Substitutions in a nanobody against a YdhG-like protein

The target is a bacterial YdhG-like domain-containing protein: MGAKGRRGPLVKRGAMPPDSAEKQLAGFLARFSPPIARLARAARTKLRQQLPGAVEMIYDNYYALVIGFGPTERPSEAILSIVAYPRHVSVAFLNGIELPDPEKRLAGDGKLVRHIRLQRASDLEDATVRALIREAVEHADAPFTKGRRRVIVRMVSAKQRPRRGML

The starting nanobody, numbered sequentially rather than by an antibody scheme, is: QVQLQESGGGLVQAGGSLRLSCAVSGISVREYTMYWYRQAPGKQRELVAIIFVFGFTGYADSAKGRFTISRDNTKNTVYLQMDNLKPEDTAVYYCNAREGGDDYWGQGTQVTVSS

Co-folded model of the target and the binder:
């Protein structure tokens, strides 16, 4: 595979391809404060349990670490995500406006996206939240198929804001 | 063939507004994280606004409260609404689309804010 050309500045991608997606995710989370990292990891565990077979798409971007969950690797088919910020963790419902929410558990005023700011990972076990997750699965553009999970690092930005809120 | 084409730049007086557009072909904007960057003469290119593939937005401190990024999936177009413009907003503004290993750029549109 040996195109060698020495052209101007080399185009660099984020990480070299040696690390597994799981190892990369662990590194991204380690940059957050321990309480935030623990909450994000615990939330991920609970969502994996509720979404068997989900493809996880990881974006380590300037503002936040995002773990998208969907039935396929197409980002447009993702249904929800964990968003880790320096000082809190949210679960976003990516077409949340479409979900029945009689308990008004969802927050946000965007066109489509709604979210729940987590106090603790067990918030995801609340009956109302479980119902919202089931509805998101029912509204998905593709079915979730049990089978081997995939975890894919989609993007690592060149810079990220401080993850521990030092500003 | 992927193309990003910015438009809507121009000359505007301080305090005024402009709406930049980034018309995209060859990819779907709903599948990509979309960015606006800007670069003034003699300065490094800086991030202005992001709309993440999942719909969240983010802004540089210099843009917060004045600029709004949005996208129209039906028109496959990304916008930057710029209000209360200041002379220091003078720059070439670039649209950028990123997903996985893909990294596509437009040619840029000039914004000039007169005092």
């Amino acid at each position: 595979m040996g195109a060698k050309g020495r052209r101007g500045p080399l185009v660099k991608r984020g990480a070299m391809p040696p690390d597994s997606a799981e190892k990369q995710l662990a590194g991204f989370l380690a940059r957050f404060s321990p309480p935030i990292a623990r909450l994000a990891r615990a939330a991920r565990t609970k969502l994996r349990q509720q979404l068997p077979g989900a493809v996880e798409m990881i974006y380590d971007n300037y503002y936040a670490l995002v773990i998208g969950f969907g039935p396929t690797e197409r980002p447009s088919e993702a249904i929800l995500s964990i968003v880790a910020y320096p000082r809190h963790v949210s679960v976003a419902f990516l077409n949340g406006i479409e979900l029945p929410d009689p308990e008004k558990r969802l927050a946000g005023d965007g066109k489509l996206v709604r979210h729940i700011r987590l106090q603790r990972a067990s918030d995801l076990e609340d009956a109302t939240v479980r119902a919202l997750i089931r509805e998101a699965v029912e509204h998905a553009d593709a079915p979730f198929t049990k089978g081997r999970r995939r975890v894919i690092v989609r993007m690592v930005s060149a810079k990220q804001r401080p993850r521990r809120g030092m500003l | 063939q992927v193309q990003l084409q910015e438009s809507g730049g121009g000359l505007v007086q301080a305090g005024g507004s402009l709406r930049l557009s980034c018309a995209v072909s060859g990819i779907s904007v709903r599948e990509y994280t979309m960015y606006w960057y800007r670069q003034a003469p003699g300065k490094q290119r800086e991030l202005v606004a992001i709309i993440f593939v999942f719909g969240f937005t983010g802004y540089a401190d210099s843009a917060k409260g004045r600029f709004t990024i949005s996208r129209d999936n039906t028109k496959n177009t990304v916008y930057l609404q710029m209000d209360n413009l200041k002379p220091e907003d003078t720059a070439v503004y670039y649209c950028n689309a990123r997903e996985g290993g893909d990294d596509y750029w437009g040619q840029g549109t000039q914004v000039t804010v007169s005092s």

All structures and outcomes here are computed rather than measured, and real binding may differ.

The first trial makes R30K in CDR1, with E99D and G100S in CDR3. Computationally, this binder compares unfavorably with the starting design. K30 still rests against target S76, and S100 keeps the backbone hydrogen bond to target R154. D99 retains the salt bridge to R154 and the hydrogen bond to target Y59, but no longer packs against that tyrosine. Aspartate's shorter reach may be the cost, though the three substitutions cannot be separated.

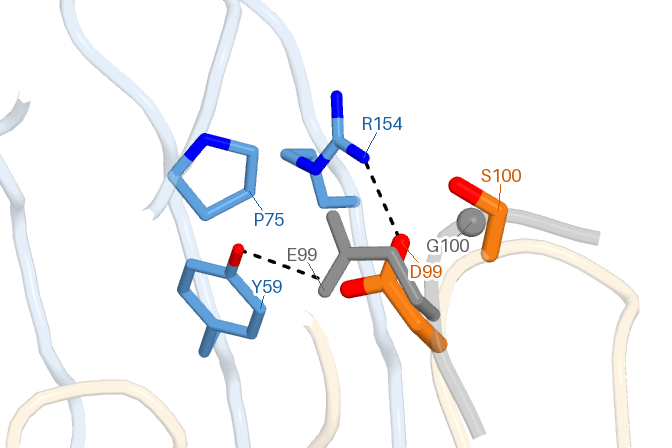
E99D and G100S near target Y59, P75 and R154, with old side chains gray, new ones orange and target residues blue. Throughout, dashed lines are the polar contacts of just the one model drawn; the discussion ignores those that don't recur across predictions.

Trial 2 returns to the start and makes R30L, G58D in CDR2 and G101D in CDR3. With these, the binder is predicted to bind less tightly. Originally R30 lies against target S76, G58 grazes target Y63, and G101 has no stable partner. The variant cannot be placed reliably on the target, so there are no new contacts to explain the decline.

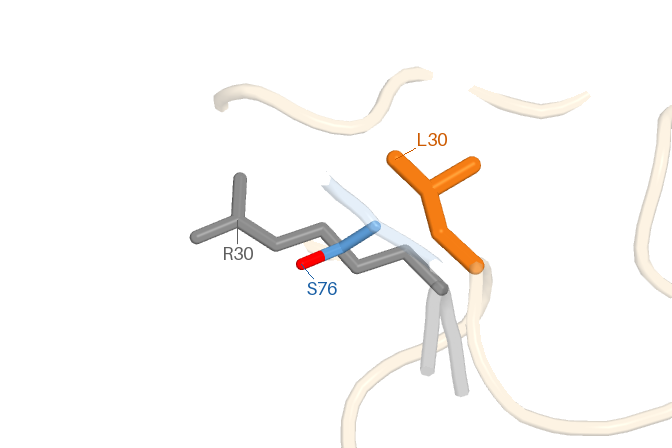
R30L beside target S76.

Trial 3 makes F56M and Y59V in CDR2. The pair is likely detrimental to binding, relative to the start. F56 covers a hydrophobic patch of target V83, A92 and V113, of which M56 reaches only A92. V59 keeps the hydrogen bond to target Y63, which uses the binder's backbone. The binder also shifts, bringing its I50 against target N61 and its F52 against target A64, apparently without making up the loss.

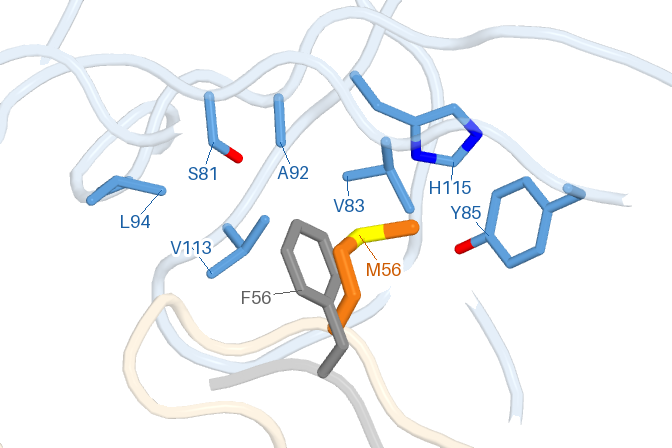
F56M among target S81, V83, Y85, A92, L94, V113 and H115.

Trial 4 combines Y59N, E99R and G100H, and the predicted outcome is a greatly destabilized complex. No dependable binding geometry emerges. In the starting design E99 pairs with target R154, so an arginine here would replace attraction with repulsion. That is a plausible cause, but the other two substitutions also alter residues that hydrogen-bond to the target.

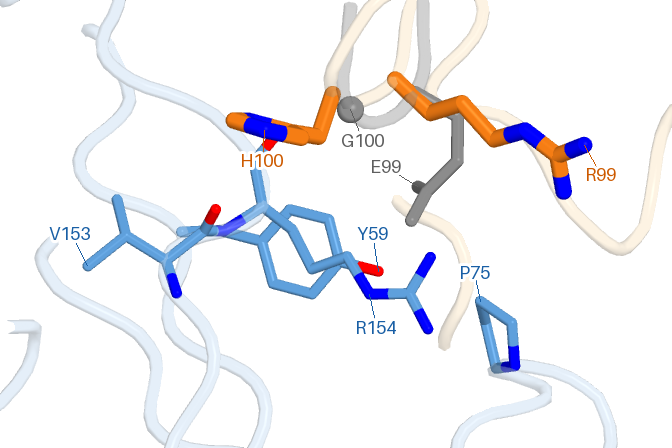
E99R and G100H, laid onto the earlier design's pose, near target Y59, P75, V153 and R154.

Trial 5 makes G58N, Y59V and G101R. In the computation, this binder compares favorably with the start. Where glycine only brushed target Y63, N58 supplies a side chain that lies against it. Neither V59 nor R101 holds a steady contact, so the backbone hydrogen bond from binder position 59 is gone, and binder F56 loses target A92 and V113. The new packing may outweigh these losses, but no substitution is isolated. All three are carried forward in the best design so far.

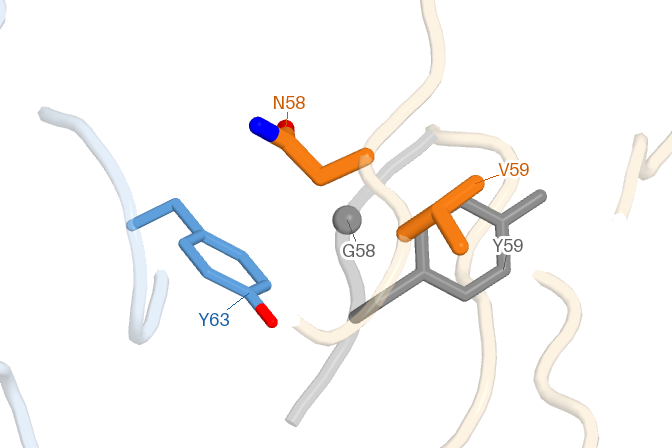
G58N and Y59V beside target Y63.

Trial 6 introduces E31R in CDR1, F52N in CDR2 and R98M in CDR3. With them, the modelled binder appears to bind far less tightly, and its position becomes uncertain. Beforehand, E31 hydrogen-bonds to target S76, F52 sits against target N61 and Y63, and R98 just reaches target M155. Reversing a charge near target R74, the salt-bridge partner of E31 in the starting design, could hurt, as could replacing a large nonpolar group with a small amide.

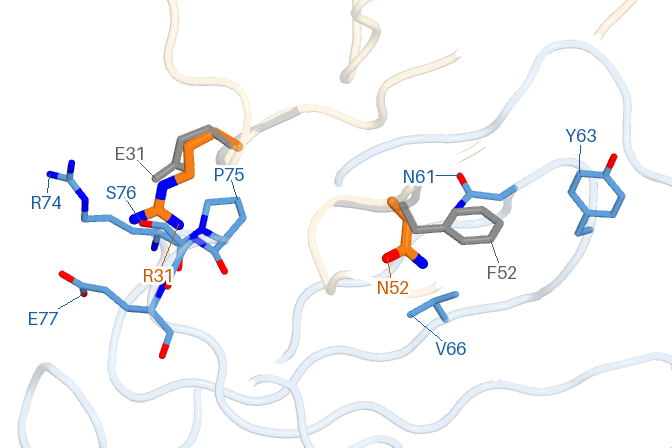
E31R and F52N, laid onto the earlier design's pose, near target N61, Y63, V66, R74, P75, S76 and E77.

Trial 7 makes only F54L, in CDR2. It is expected to be detrimental, relative to the best design so far. F54 nestles among target Y59, V66, G68, P75, A78 and L94, whereas leucine keeps just Y59, P75 and L94. Both side chains are hydrophobic, which suggests that this pocket also needs the size and flat shape of the ring.

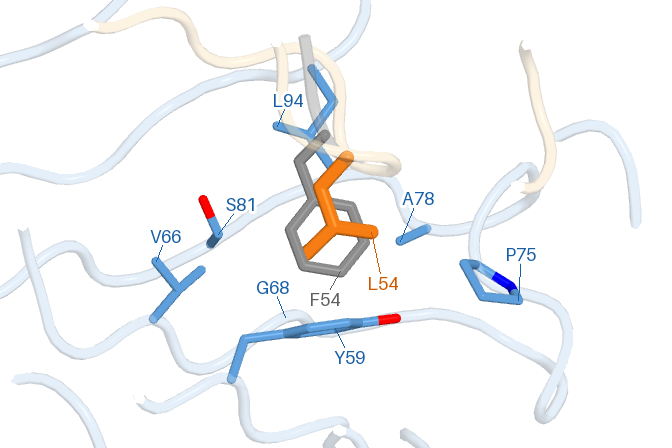
F54L among target Y59, V66, G68, P75, A78, S81 and L94.

Trial 8 pairs F56M with G100S, and the computed effect is to stabilize the complex. F56 was touching target V66 and V83, while the more flexible M56 reaches A92, V113 and H115. G100 had only loose contact with target R154 and M155, while S100 makes a backbone-to-backbone hydrogen bond with R154 and adds a side-chain hydrogen bond to the same backbone. Binder F52 also gains target A64 and V66, and binder F54 gains target M57. Both substitutions are kept. Each appeared earlier in a variant that fared worse, so their value may depend on the surrounding sequence.

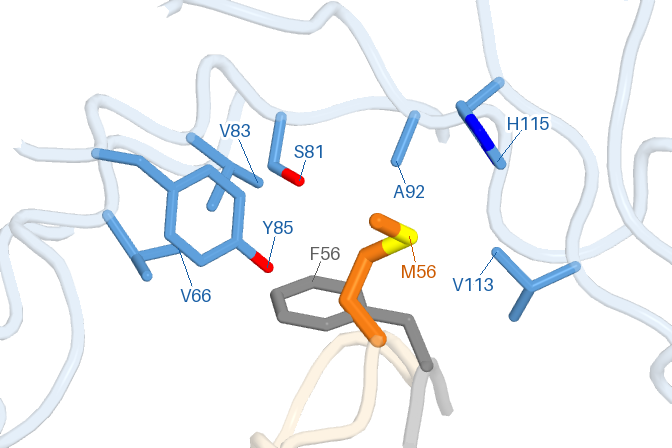
F56M among target V66, S81, V83, Y85, A92, V113 and H115.

Trial 9 makes R30Y and T33G in CDR1, with I50F in CDR2. Computationally, this binder compares very unfavorably with the best design so far. In that design R30 hydrogen-bonds to the backbone of target S76 and forms a salt bridge with target D141; tyrosine merely skims S76 and L112. G33 gives up threonine's light contacts, and F50 keeps target Y63 but loses N61. The binder moves, making some new contacts but pulling its framework residue L47 off target Y62 and Y63. Lost charge pairing and extra bulk at position 50 may both contribute.

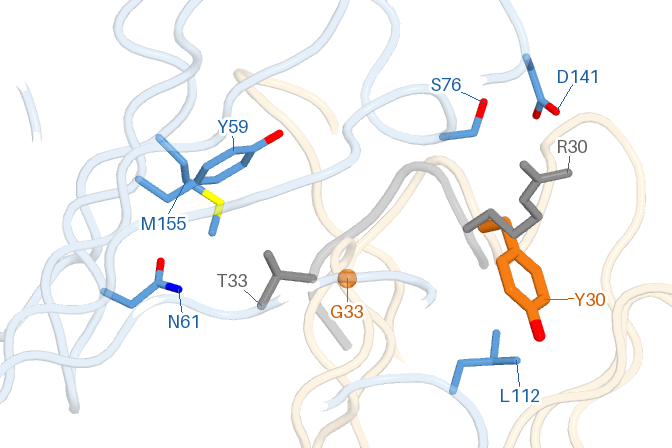
R30Y and T33G near target Y59, N61, S76, L112, D141 and M155.

Trial 10 combines F54L with R101L. The binder is predicted to hold the target much less tightly. The pocket around F54 now includes target M57 and S81, and leucine retains only G68 and S81. Binder M56 also loses target V113, and binder N58 loses target Y85. Position 101 has no lasting contact before or after, so an underfilled pocket is the likelier explanation, in keeping with trial 7.

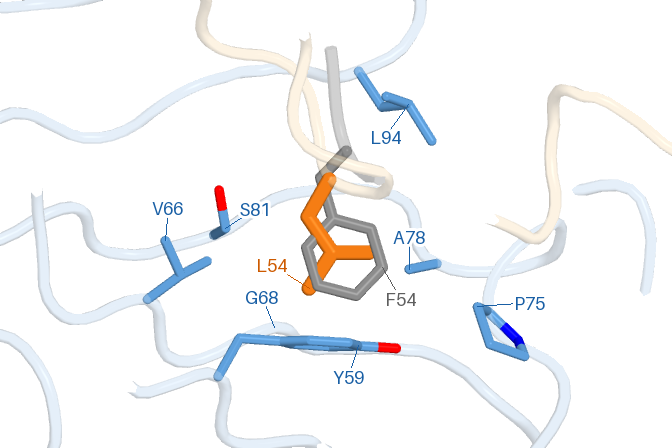
F54L among target Y59, V66, G68, P75, A78, S81 and L94.

Trial 11 makes Y35V in CDR1, along with N58V and R101Q. The set is likely very detrimental to binding. N58 lies against target Y63 and Y85 and hydrogen-bonds to Y85, but valine, which has no polar group, keeps only Y63. V35 loses the tyrosine's faint contact with target N61 and M155, and Q101 just grazes target R6. The binder shifts, parting its L47 from target Y62 and its F52 from target A64 and V66. The missing hydrogen bond is one possible cause among several.

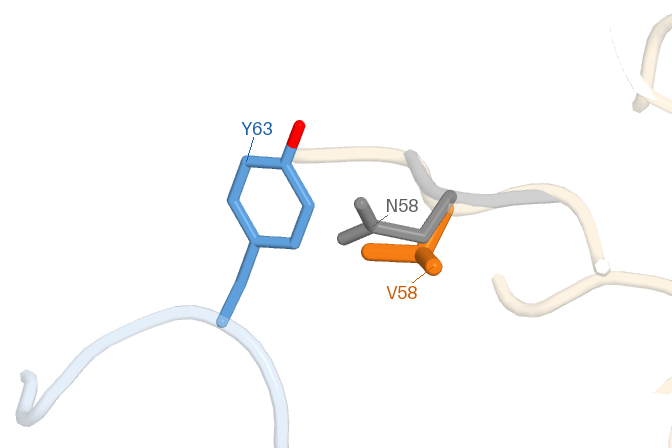
N58V beside target Y63, with the old binder laid onto the new pose.

Trial 12 makes F52M alone, and the predicted outcome is a more stable complex. Phenylalanine presses against target N61, A64, V66 and V83, whereas methionine only lightly meets N61, Y63, A64, V66 and Y85. These looser contacts do not explain the gain, although a flexible chain may be easier to accommodate than a rigid ring. F52M joins the best design so far.

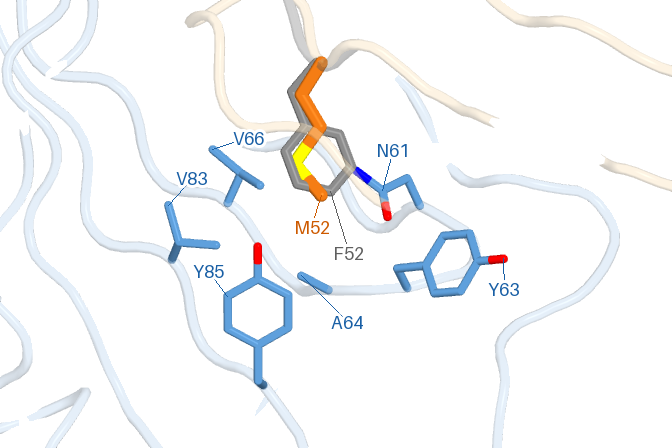
F52M among target N61, Y63, A64, V66, V83 and Y85.

Trial 13 makes R30D. In the computation, this binder compares unfavorably with the best design so far. Arginine rests against target S76, while the shorter aspartate hardly reaches P75 and S76. It also brings negative charge near target D141. Length and charge may both matter, though charge alone may not suffice, since the variant carrying lysine here also fared worse.

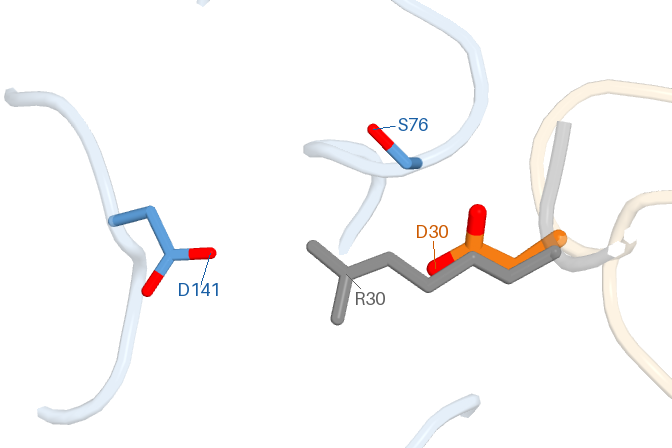
R30D near target S76 and D141.

Trial 14 makes T57S and N58S in CDR2, with Y104F in CDR3. With these, the modelled binder appears to bind far less tightly. S57 loses threonine's slight touch on target Y85, and position 104 stays clear of the target. S58 keeps target Y63 but loses both the packing and the hydrogen bond with Y85. Together with trial 11, this suggests that position 58 needs a polar group with asparagine's reach, although neither trial changes it alone.

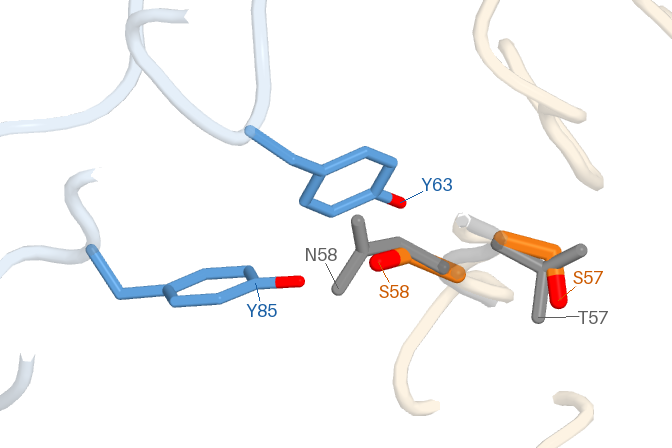
T57S and N58S near target Y63 and Y85.

Trial 15 combines R30Q, I50N and F54N. These are expected to be strongly detrimental to binding. Q30 still lies against target S76, but N50 loses target N61 and scarcely meets Y63. N54 retains only target S81 and L94 from the pocket. Binder M52 settles against target N61 and V66, while binder E99 stops packing against target Y59. Small polar amides probably suit these largely nonpolar surfaces poorly.

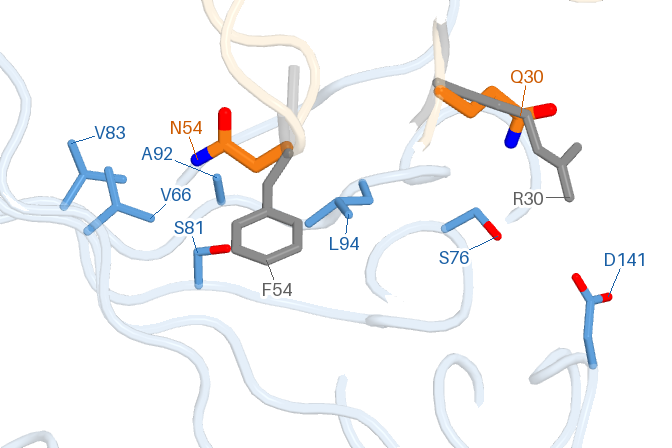
F54N and R30Q near target V66, S76, S81, V83, A92, L94 and D141.

Trial 16 makes Y104W, which is computed to leave the stability of the complex about unchanged. The tyrosine has no steady partner, whereas tryptophan lies against target G5, R6 and R7, and binder Q107 meets target A3. This N-terminal stretch may be too flexible for added contact to pay off. The substitution is not kept.

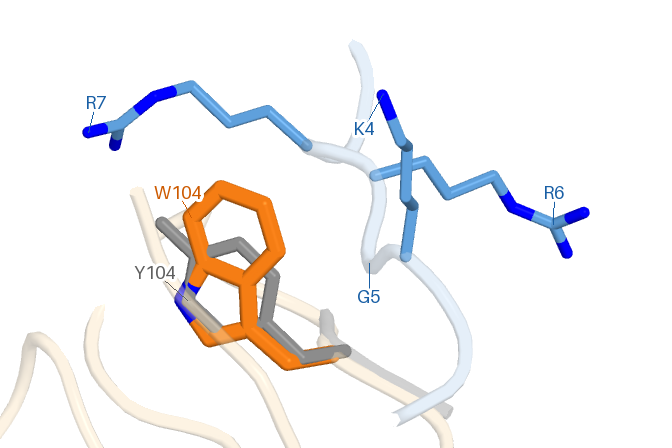
Y104W beside target K4, G5, R6 and R7.

Trial 17 makes R98I. Computationally, this binder compares unfavorably with the best design so far. Isoleucine sits against target M155, which arginine only brushed, and binder M52 gains target Y85. The contacts do not account for the decline; perhaps arginine helps to shape CDR3.

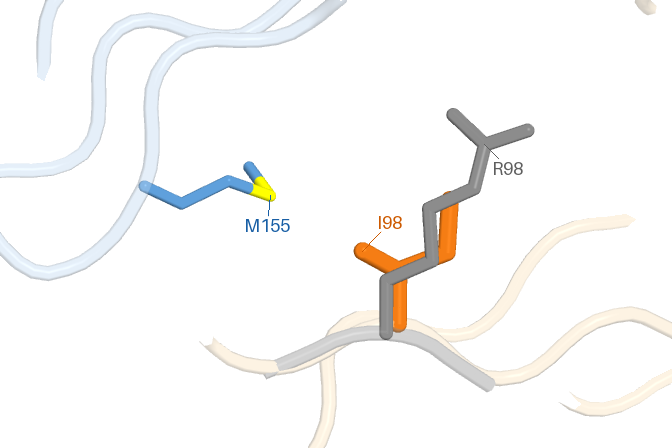
R98I beside target M155.

The best design overall comes from trial 12. It carries F52M, F56M, G58N, Y59V, G100S and G101R, has a confidently modelled interface, and is predicted to bind far better than the start.

Its sequence is: QVQLQESGGGLVQAGGSLRLSCAVSGISVREYTMYWYRQAPGKQRELVAIIMVFGMTNVADSAKGRFTISRDNTKNTVYLQMDNLKPEDTAVYYCNARESRDDYWGQGTQVTVSS

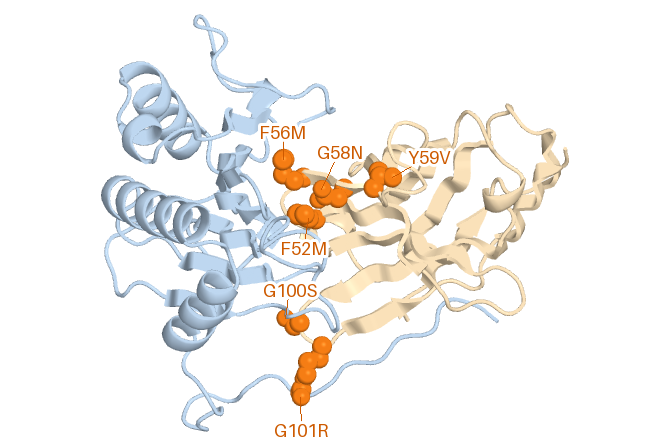
The whole final complex, with the target pale blue, the binder pale orange and side chains that differ from the start as orange spheres.

The predictions favor an interface centered on the binder's CDR2. Position 54 wants a large aromatic side chain to fill the pocket lined by target M57, Y59, V66, G68, P75, A78, S81 and L94. Methionine is preferred to phenylalanine at 52 and, in this sequence context, suits 56, against target A92, V113 and H115. Asparagine at 58 engages target Y63 and Y85, while binder L47, I50 and the backbone of A60 complete the hold around Y63.

On either side, the predictions favor polar residues of the binder: R30 and E31 at target S76, E99 bridging target Y59 and R154, and S100 hydrogen-bonding to the backbone of R154. They also favor keeping binder R98, despite its slight contact. They argue against smaller side chains at 54, losing the amide at 58, and reversing the charge at 30, 31 or 99, although much of that evidence comes from combined substitutions. Extra contact with the target's N-terminus brings no predicted gain.